# Minibinder design against a bacterial thioesterase

Target, a bacterial thioesterase: MTKPTTLPDIADYPARVTVPLRYNDTDRQGHVNNAVFVTLLETGRVRLLYSGDKGLSPPGTQFVIANLNLDYVAELDWRYPTEVGSGIAKIGTSSIQFSQMIVQEGKVAGRAETVIVLMDDKTRKATPIPDETRALLRQFALPGMVE

Starting minibinder: GVEIIIYIEDGYLVIEIRADDDDGDDGSLTIRISREVDKDFNFEDFLKSFVSIALYALRSRLV

In silico complex, binder last:
């Protein structure tokens, strides 16, 4: 597995969210806990997948993570807000591949590729993404998105 | 089952976790986390935070 591929500038991501940090996010040395990076990335995906009136998961289904590839690039400082950029690089039969970036004060702190799968609640197995959901996901496509 | 692989490659510490459901159904999870090993790197602190991430991911449904 190689380092995640991301766009060079967070401004090029179709979904962006600003997320404040808390002093409680720091460890004893004053560094933001590395687990917080994972939570920030999740916030970016959730705001994309579940924002709006309907959310994107059909009734009786839910989105679940299947893969996280995260490169820690720089430390975060709790005193400044973070910005999380998210875009879709691929839509498979049952899966969505995201490219994501965490930025603080103009500096890249983290880069990630994440695979999310649509799962049927009853069978607990991957289920195909319906055309209606797929059409909505395309609004967040990165340049060169593959289907 | 759960497999954890830790290695250094090209100046980066890499931790990979692969977890499958016990019943063999879909629901496998793979996590890869990497960090450059530089003069300010603290191996113990990184491993402790990674354990928290791994436990969180294995017990919770991340989206």
């Amino acid at each position: 597995m190689t380092k995640p591929t991301t766009l060079p500038d967070i401004a090029d991501y179709p979904a962006r969210v600003t997320v404040p940090l808390r002093y409680n996010d720091t460890d004893r040395q004053g560094h933001v806990n590395n687990a917080v990076f994972v939570t920030l990335l999740e916030t970016g995906r959730v705001r994309l997948l579940y924002s709006g009136d309907k959310g994107l998961s059909p009734p009786g289904t839910q989105f679940v993570i299947a893969n996280l590839n995260l490169d820690y690039v720089a430390e975060l400082d709790w005193r400044y807000p973070t910005e999380v950029g998210s875009g879709i690089a691929k839509i498979g039969t049952s899966s969505i591949q995201f490219s994501q970036m965490i930025v603080q004060e103009g500096k890249v702190a983290g880069r990630a590729e994440t695979v999310i799968v649509l799962m049927d609640d009853k069978t607990r197995k991957a289920t195909p993404i319906p055309d209606e959901t797929r059409a909505l996901l395309r609004q967040f496509a990165l340049p060169g998105m593959v289907e | 089952g759960v497999e954890i692989i830790i290695y250094i490659e090209d100046g980066y510490l890499v931790i990979e976790i692969r977890a499958d459901d016990d019943d063999g159904d879909d629901g496998s999870l793979t996590i890869r986390i990497s960090r450059e090993v530089d003069k300010d790197f603290n191996f113990e602190d990184f491993l402790k935070s990674f354990v928290s991430i791994a436990l969180y991911a294995l017990r919770s449904r991340l989206v």

All structures and binding outcomes here came from computed predictions, not measurements.

## Variant 1: T30V/S34N/R35F

T30V/S34N/R35F was predicted to be a setback, and the starting design stayed. Binder Thr30 and Ser34 had paired backbone to backbone with the target's Ala66–Tyr72 strand, with Ser34 also hydrogen-bonding to target Asp71 and binder Arg35 resting on Tyr72. The variant could not be placed reliably, so its contacts were unknown.

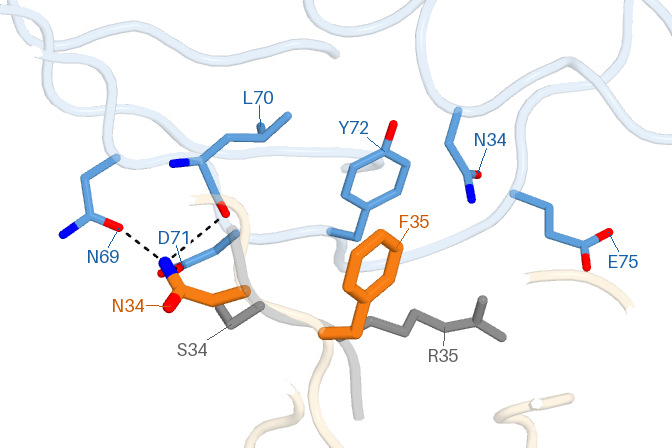
S34N/R35F near target Asp71 and Tyr72, with old side chains gray, new ones orange and target residues blue. The close-ups each come from a single predicted structure, whose polar contacts are dashed; the description keeps to bonds found in a majority of the models.

## Variant 2: R61I

The computed verdict on R61I was neutral for binding, and it was not kept. In this binder loop position, both side chains lay against target Val64. Isoleucine removed a positive charge near target Arg124, apparently to little benefit.

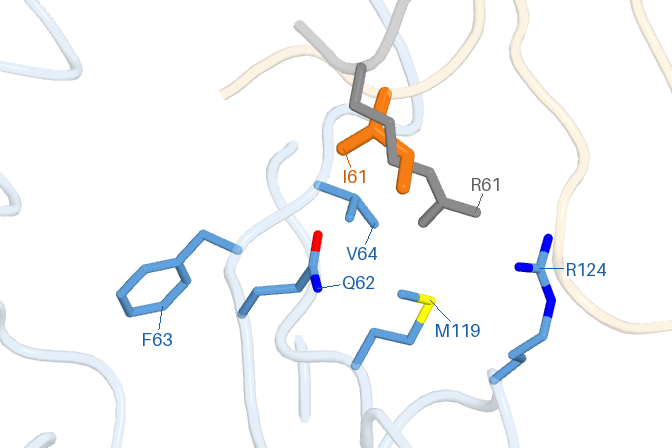
R61I near target Val64 and Arg124.

## Variant 3: I53L

Built into the starting design, I53L preserved predicted binding and was set aside. Ile53, in the binder's helix, had touched target Asn34, Ala35 and Val38, whereas leucine retained only Ala35. A new salt bridge from binder Asp21 to target Arg124 may have compensated.

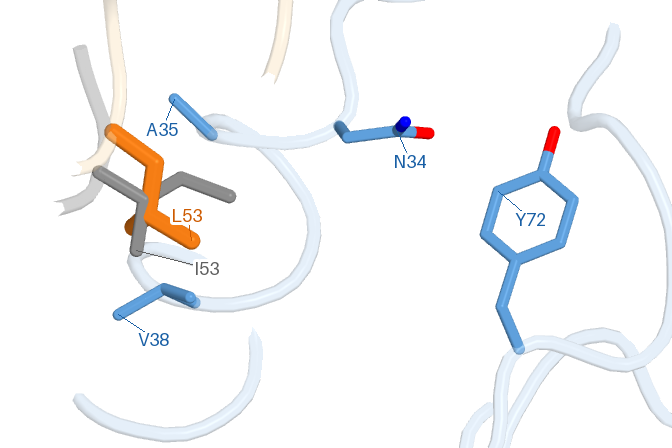
I53L near target Asn34, Ala35 and Val38.

## Variant 4: Y12R/I33T/R35K/A57L

Y12R/I33T/R35K/A57L was flagged as a predicted affinity gain and became the best design so far. Two binder positions joined the interface: Arg12, on the second strand, hydrogen-bonded to the backbone of target Tyr72, and helical Leu57 reached the hydrophobic target residues Ile65 and Leu68. Binder residue 33 shifted from target Leu70 to Tyr72, while binder Lys35 stayed on Tyr72 and added a salt bridge to target Glu75. These gains presumably outweighed contacts lost elsewhere, though no substitution was tested alone.

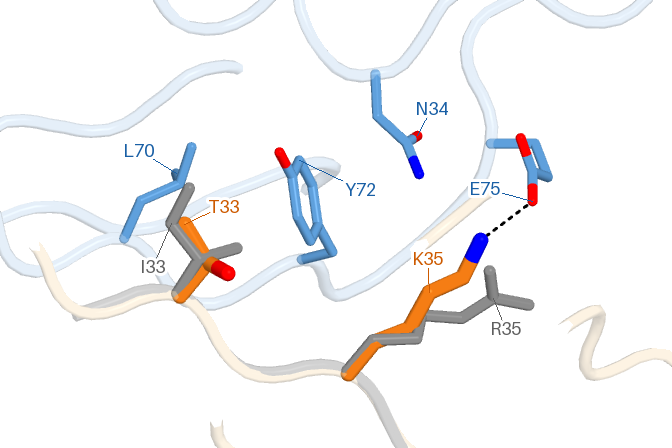
I33T/R35K near target Leu70, Tyr72 and Glu75.

## Variant 5: L62P

With L62P, the design was modelled as binding better, and the substitution was carried forward. Binder Leu62 had by now only grazed target Glu42 and Ile65. Proline settled against Glu42 and restored a backbone hydrogen bond to Ile65 lost in variant 4. Its ring may have held the terminal loop in a suitable shape.

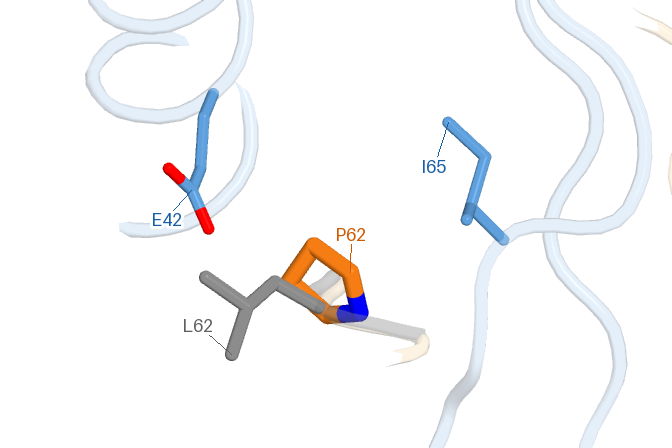
L62P near target Glu42 and Ile65.

## Variant 6: R32H/D45H/S49Y/R61D

R32H/D45H/S49Y/R61D was a large predicted setback and was dropped. Binder His32 kept the strand pairing but lost arginine's bonds to target Asn69 and Asp71. Binder Asp61 traded contacts with target Val64 and Ile65 for a salt bridge to Arg124. In the binder's helix, His45 reached target Gln29 and Tyr49 stayed on target Asn34, but Phe46 and Ile53 lost their packing, suggesting that the helix had shifted.

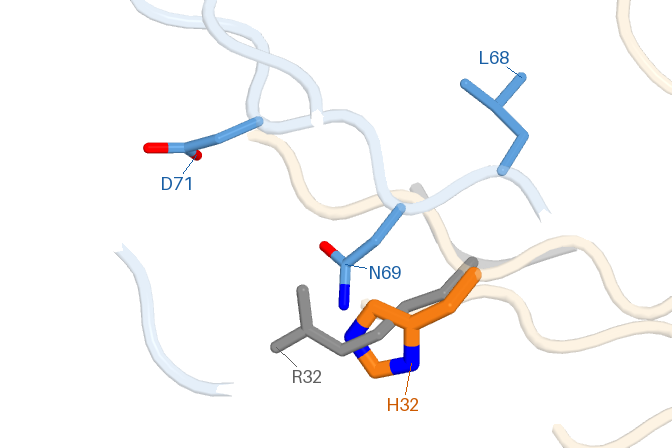
R32H near target Leu68, Asn69 and Asp71.

## Variant 7: S52E

The verdict on S52E was neutral for predicted binding, so serine remained. Ser52, in the binder's helix, had only brushed target Ala35. The longer glutamate leaned on it and hydrogen-bonded to target Asn33, perhaps gaining little over bonding to water.

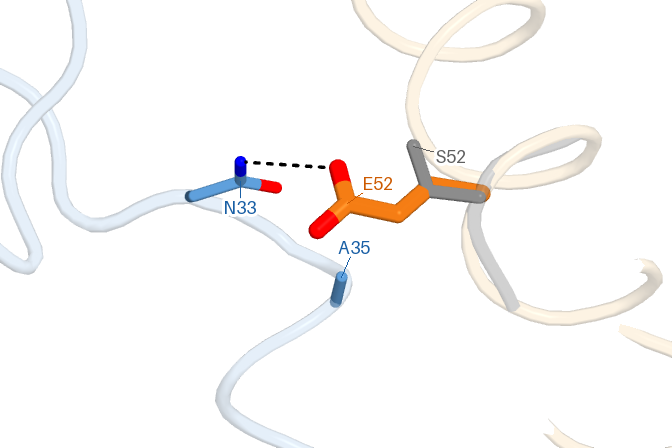
S52E near target Asn33 and Ala35.

## Variant 8: S28D

Introduced into the best design so far, S28D left modelled binding about the same and was not adopted. Either residue in this binder loop scarcely reached target Ala66. Nearby, binder Asp26 exchanged packing on target Lys125 for a salt bridge to Arg124, seemingly an even trade.

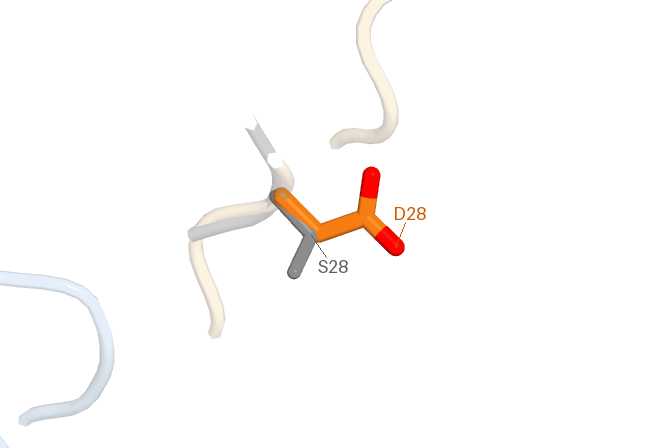
S28D, with no target residue close enough to draw.

## Variant 9: S49L/Y56E/L57M

S49L/Y56E/L57M, all in the binder's helix, was flagged for a large predicted affinity loss and discarded. Leu49 extended its packing from target Asn34 to Ala35. However, Tyr56 had packed against and hydrogen-bonded to target Glu42, whereas Glu56 made no lasting contact, plausibly because like charges repel. Met57 only skimmed target Val38, Ile65 and Leu68, the hydrophobic patch that leucine had covered.

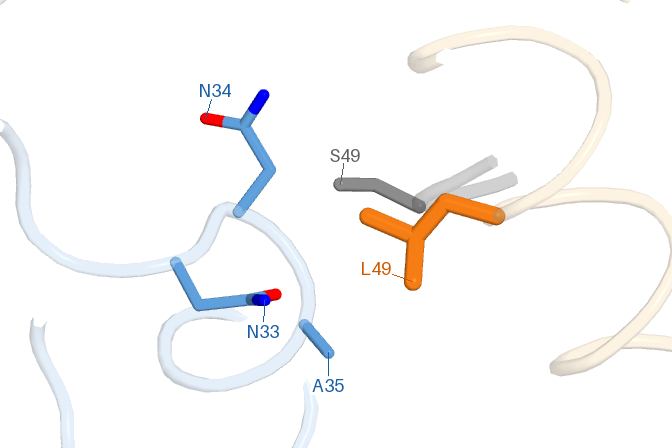
S49L near target Asn33, Asn34 and Ala35.

## Variant 10: L29Y/I31V/D45E

As for L29Y/I31V/D45E, predicted binding ended up far worse, and it was rejected. On the binder's third strand, Tyr29 kept leucine's contacts with target Ile65 and Ala66, and Val31 gained packing on target Leu68. Binder Glu45 found a hydrogen bond to target His31. The cost may have been indirect, since binder Arg32 and Lys35 lost their salt bridges to target Asp71 and Glu75, although binder Arg12 took over Asp71.

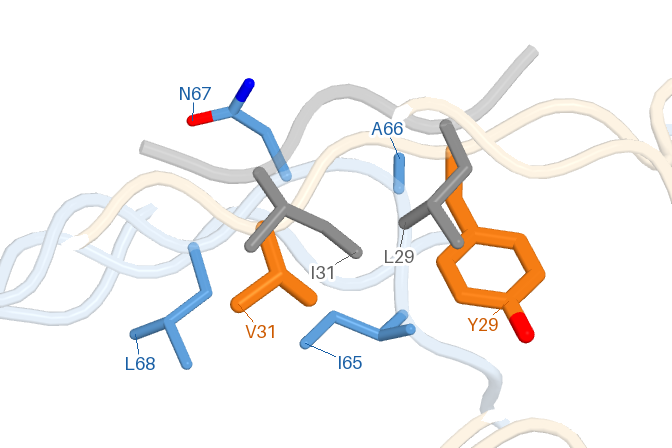
L29Y/I31V near target Ile65, Ala66 and Leu68.

## Variant 11: L29W/I31D/T33G

L29W/I31D/T33G was computed to be a major setback and was not kept. Binder Trp29 touched target Ala66 but no longer Ile65, and binder Gly33 lost threonine's packing on target Tyr72. Binder Asp31, like isoleucine, hardly met target Leu68. A charge beside this hydrophobic surface and a flexible glycine within the strand may both have hurt.

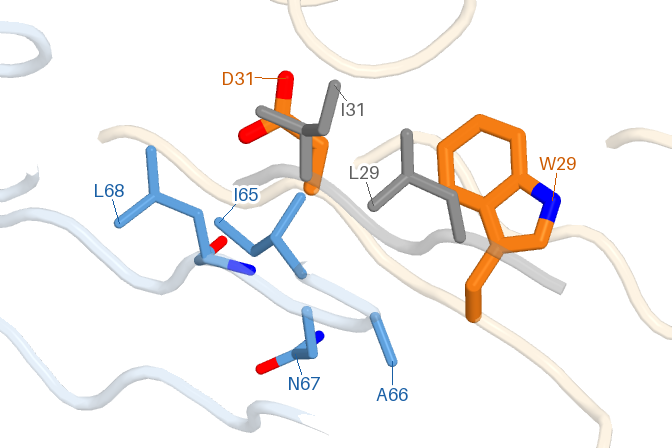
L29W/I31D near target Ile65, Ala66 and Leu68.

## Variant 12: T30F/S34I/I53L

The modelled verdict on T30F/S34I/I53L was strongly destabilizing for binding, and it was dropped. Binder Phe30 and Ile34 kept the backbone pairing and lay against target Asn67 and Asp71, respectively. Asp71, however, lost its hydrogen bond from binder Ser34 and its salt bridge to binder Arg32, probably a poor exchange for a charged group. Binder Leu53, neutral alone in an earlier background, held target Val38 but lost Ala35.

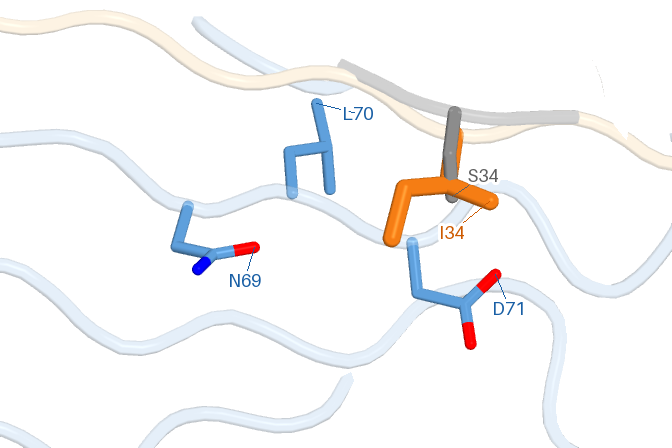
S34I near target Asn69, Leu70 and Asp71.

## Variant 13: I17L/E36P/F46Y

Added to the best design so far, I17L/E36P/F46Y tightened predicted binding, and all three were carried forward. Binder residue 17 remained off the interface, binder Pro36 came just within reach of target Tyr72, and binder Tyr46 rested on that ring as phenylalanine had. These contacts explained little. The gain may have come from new hydrogen bonds elsewhere, from binder Thr30 to target Asn67 and from binder Lys35 and Ser49 to target Asn34.

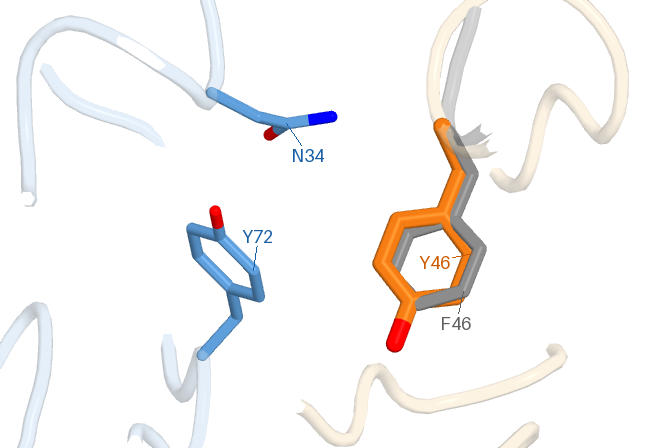
F46Y near target Asn34 and Tyr72.

## Variant 14: R12L/K35L/Y46N/L57I

R12L/K35L/Y46N/L57I was flagged as an expected affinity loss and set aside. Binder Leu12 lost arginine's hydrogen bond to target Tyr72, while binder Leu35 stayed on Tyr72 but gave up lysine's polar bonds to target Asn34 and Glu75. Binder Asn46 swapped aromatic packing for a hydrogen bond to target Asn34. Binder Ile57 only grazed target Ile65 and Leu68, suggesting that shape mattered there as well as hydrophobicity.

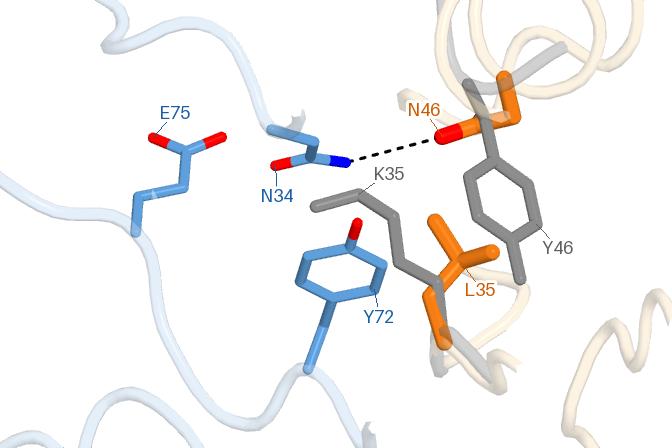
K35L/Y46N near target Asn34, Tyr72 and Glu75.

## Variant 15: E16D/L29M/R32F/L57M

With E16D/L29M/R32F/L57M, modelled binding ended up much worse, and the variant was discarded. No dependable binding position emerged. Binder Glu16 had lain off the interface, but binder Leu29 and Leu57 had both covered target Ile65. Phenylalanine also could not reproduce binder Arg32's polar bonds to target Asn69 and Asp71, one possible cause.

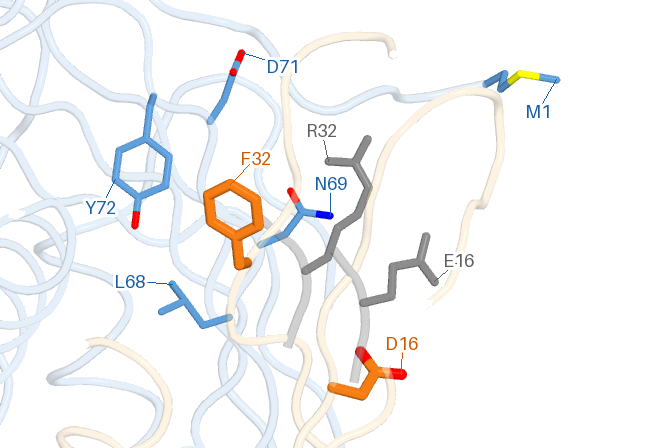
E16D/R32F near target Asn69 and Asp71.

## Variant 16: P62V

P62V was predicted to be a severe setback, so proline stayed. Binder Pro62 had nestled against target Glu42 and Ile65, whereas the valine variant's placement was uncertain. Since leucine had also fared worse than proline, the loop probably benefited from the ring's constraint more than from hydrophobic bulk.

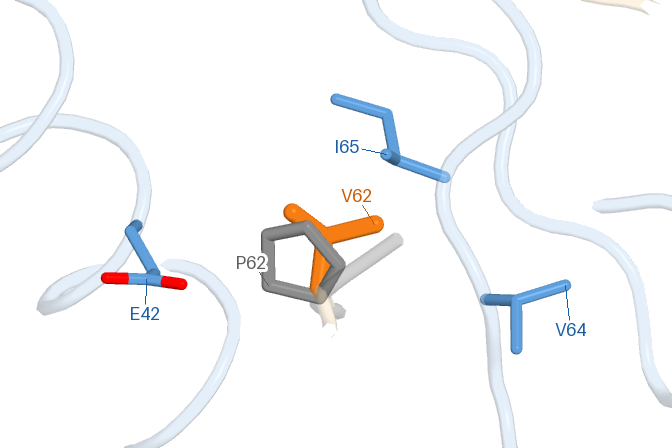
P62V near target Glu42, Val64 and Ile65.

## Final design

Variant 13 was the overall best, with far better predicted binding than the start. It carried Y12R/I17L/I33T/R35K/E36P/F46Y/A57L/L62P.

Final sequence: GVEIIIYIEDGRLVIELRADDDDGDDGSLTIRTSKPVDKDFNFEDYLKSFVSIALYLLRSRPV

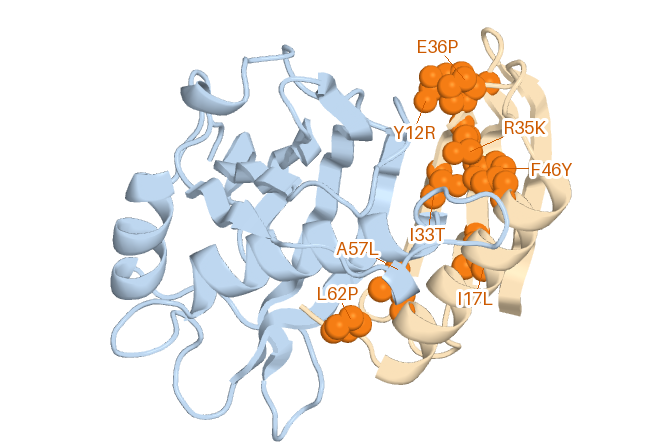
The final complex, with the target pale blue, the binder pale orange and substituted side chains as orange spheres.

## What this target wants from a binder

The predictions favored a binder strand paired through residues 30, 32 and 34 with target Ala66–Tyr72. Polar side chains complemented that pairing: binder Thr30 for target Asn67, Arg32 and Ser34 for target Asp71, Lys35 for target Glu75, and Arg12 for the backbone of target Tyr72.

They also favored leucines at binder positions 29 and 57 over target Ile65, an aliphatic residue at 53 near target Ala35 and Val38, and an aromatic at 46 against target Tyr72. Binder Tyr56 and Pro62 met target Glu42, and Pro62 was the only gain isolated by a single substitution.

Combinations that removed the partners of target Asp71 or Glu75, replaced binder Leu29 or Leu57, or put acids at binder positions 31 or 56 were disfavored, although individual blame remained uncertain.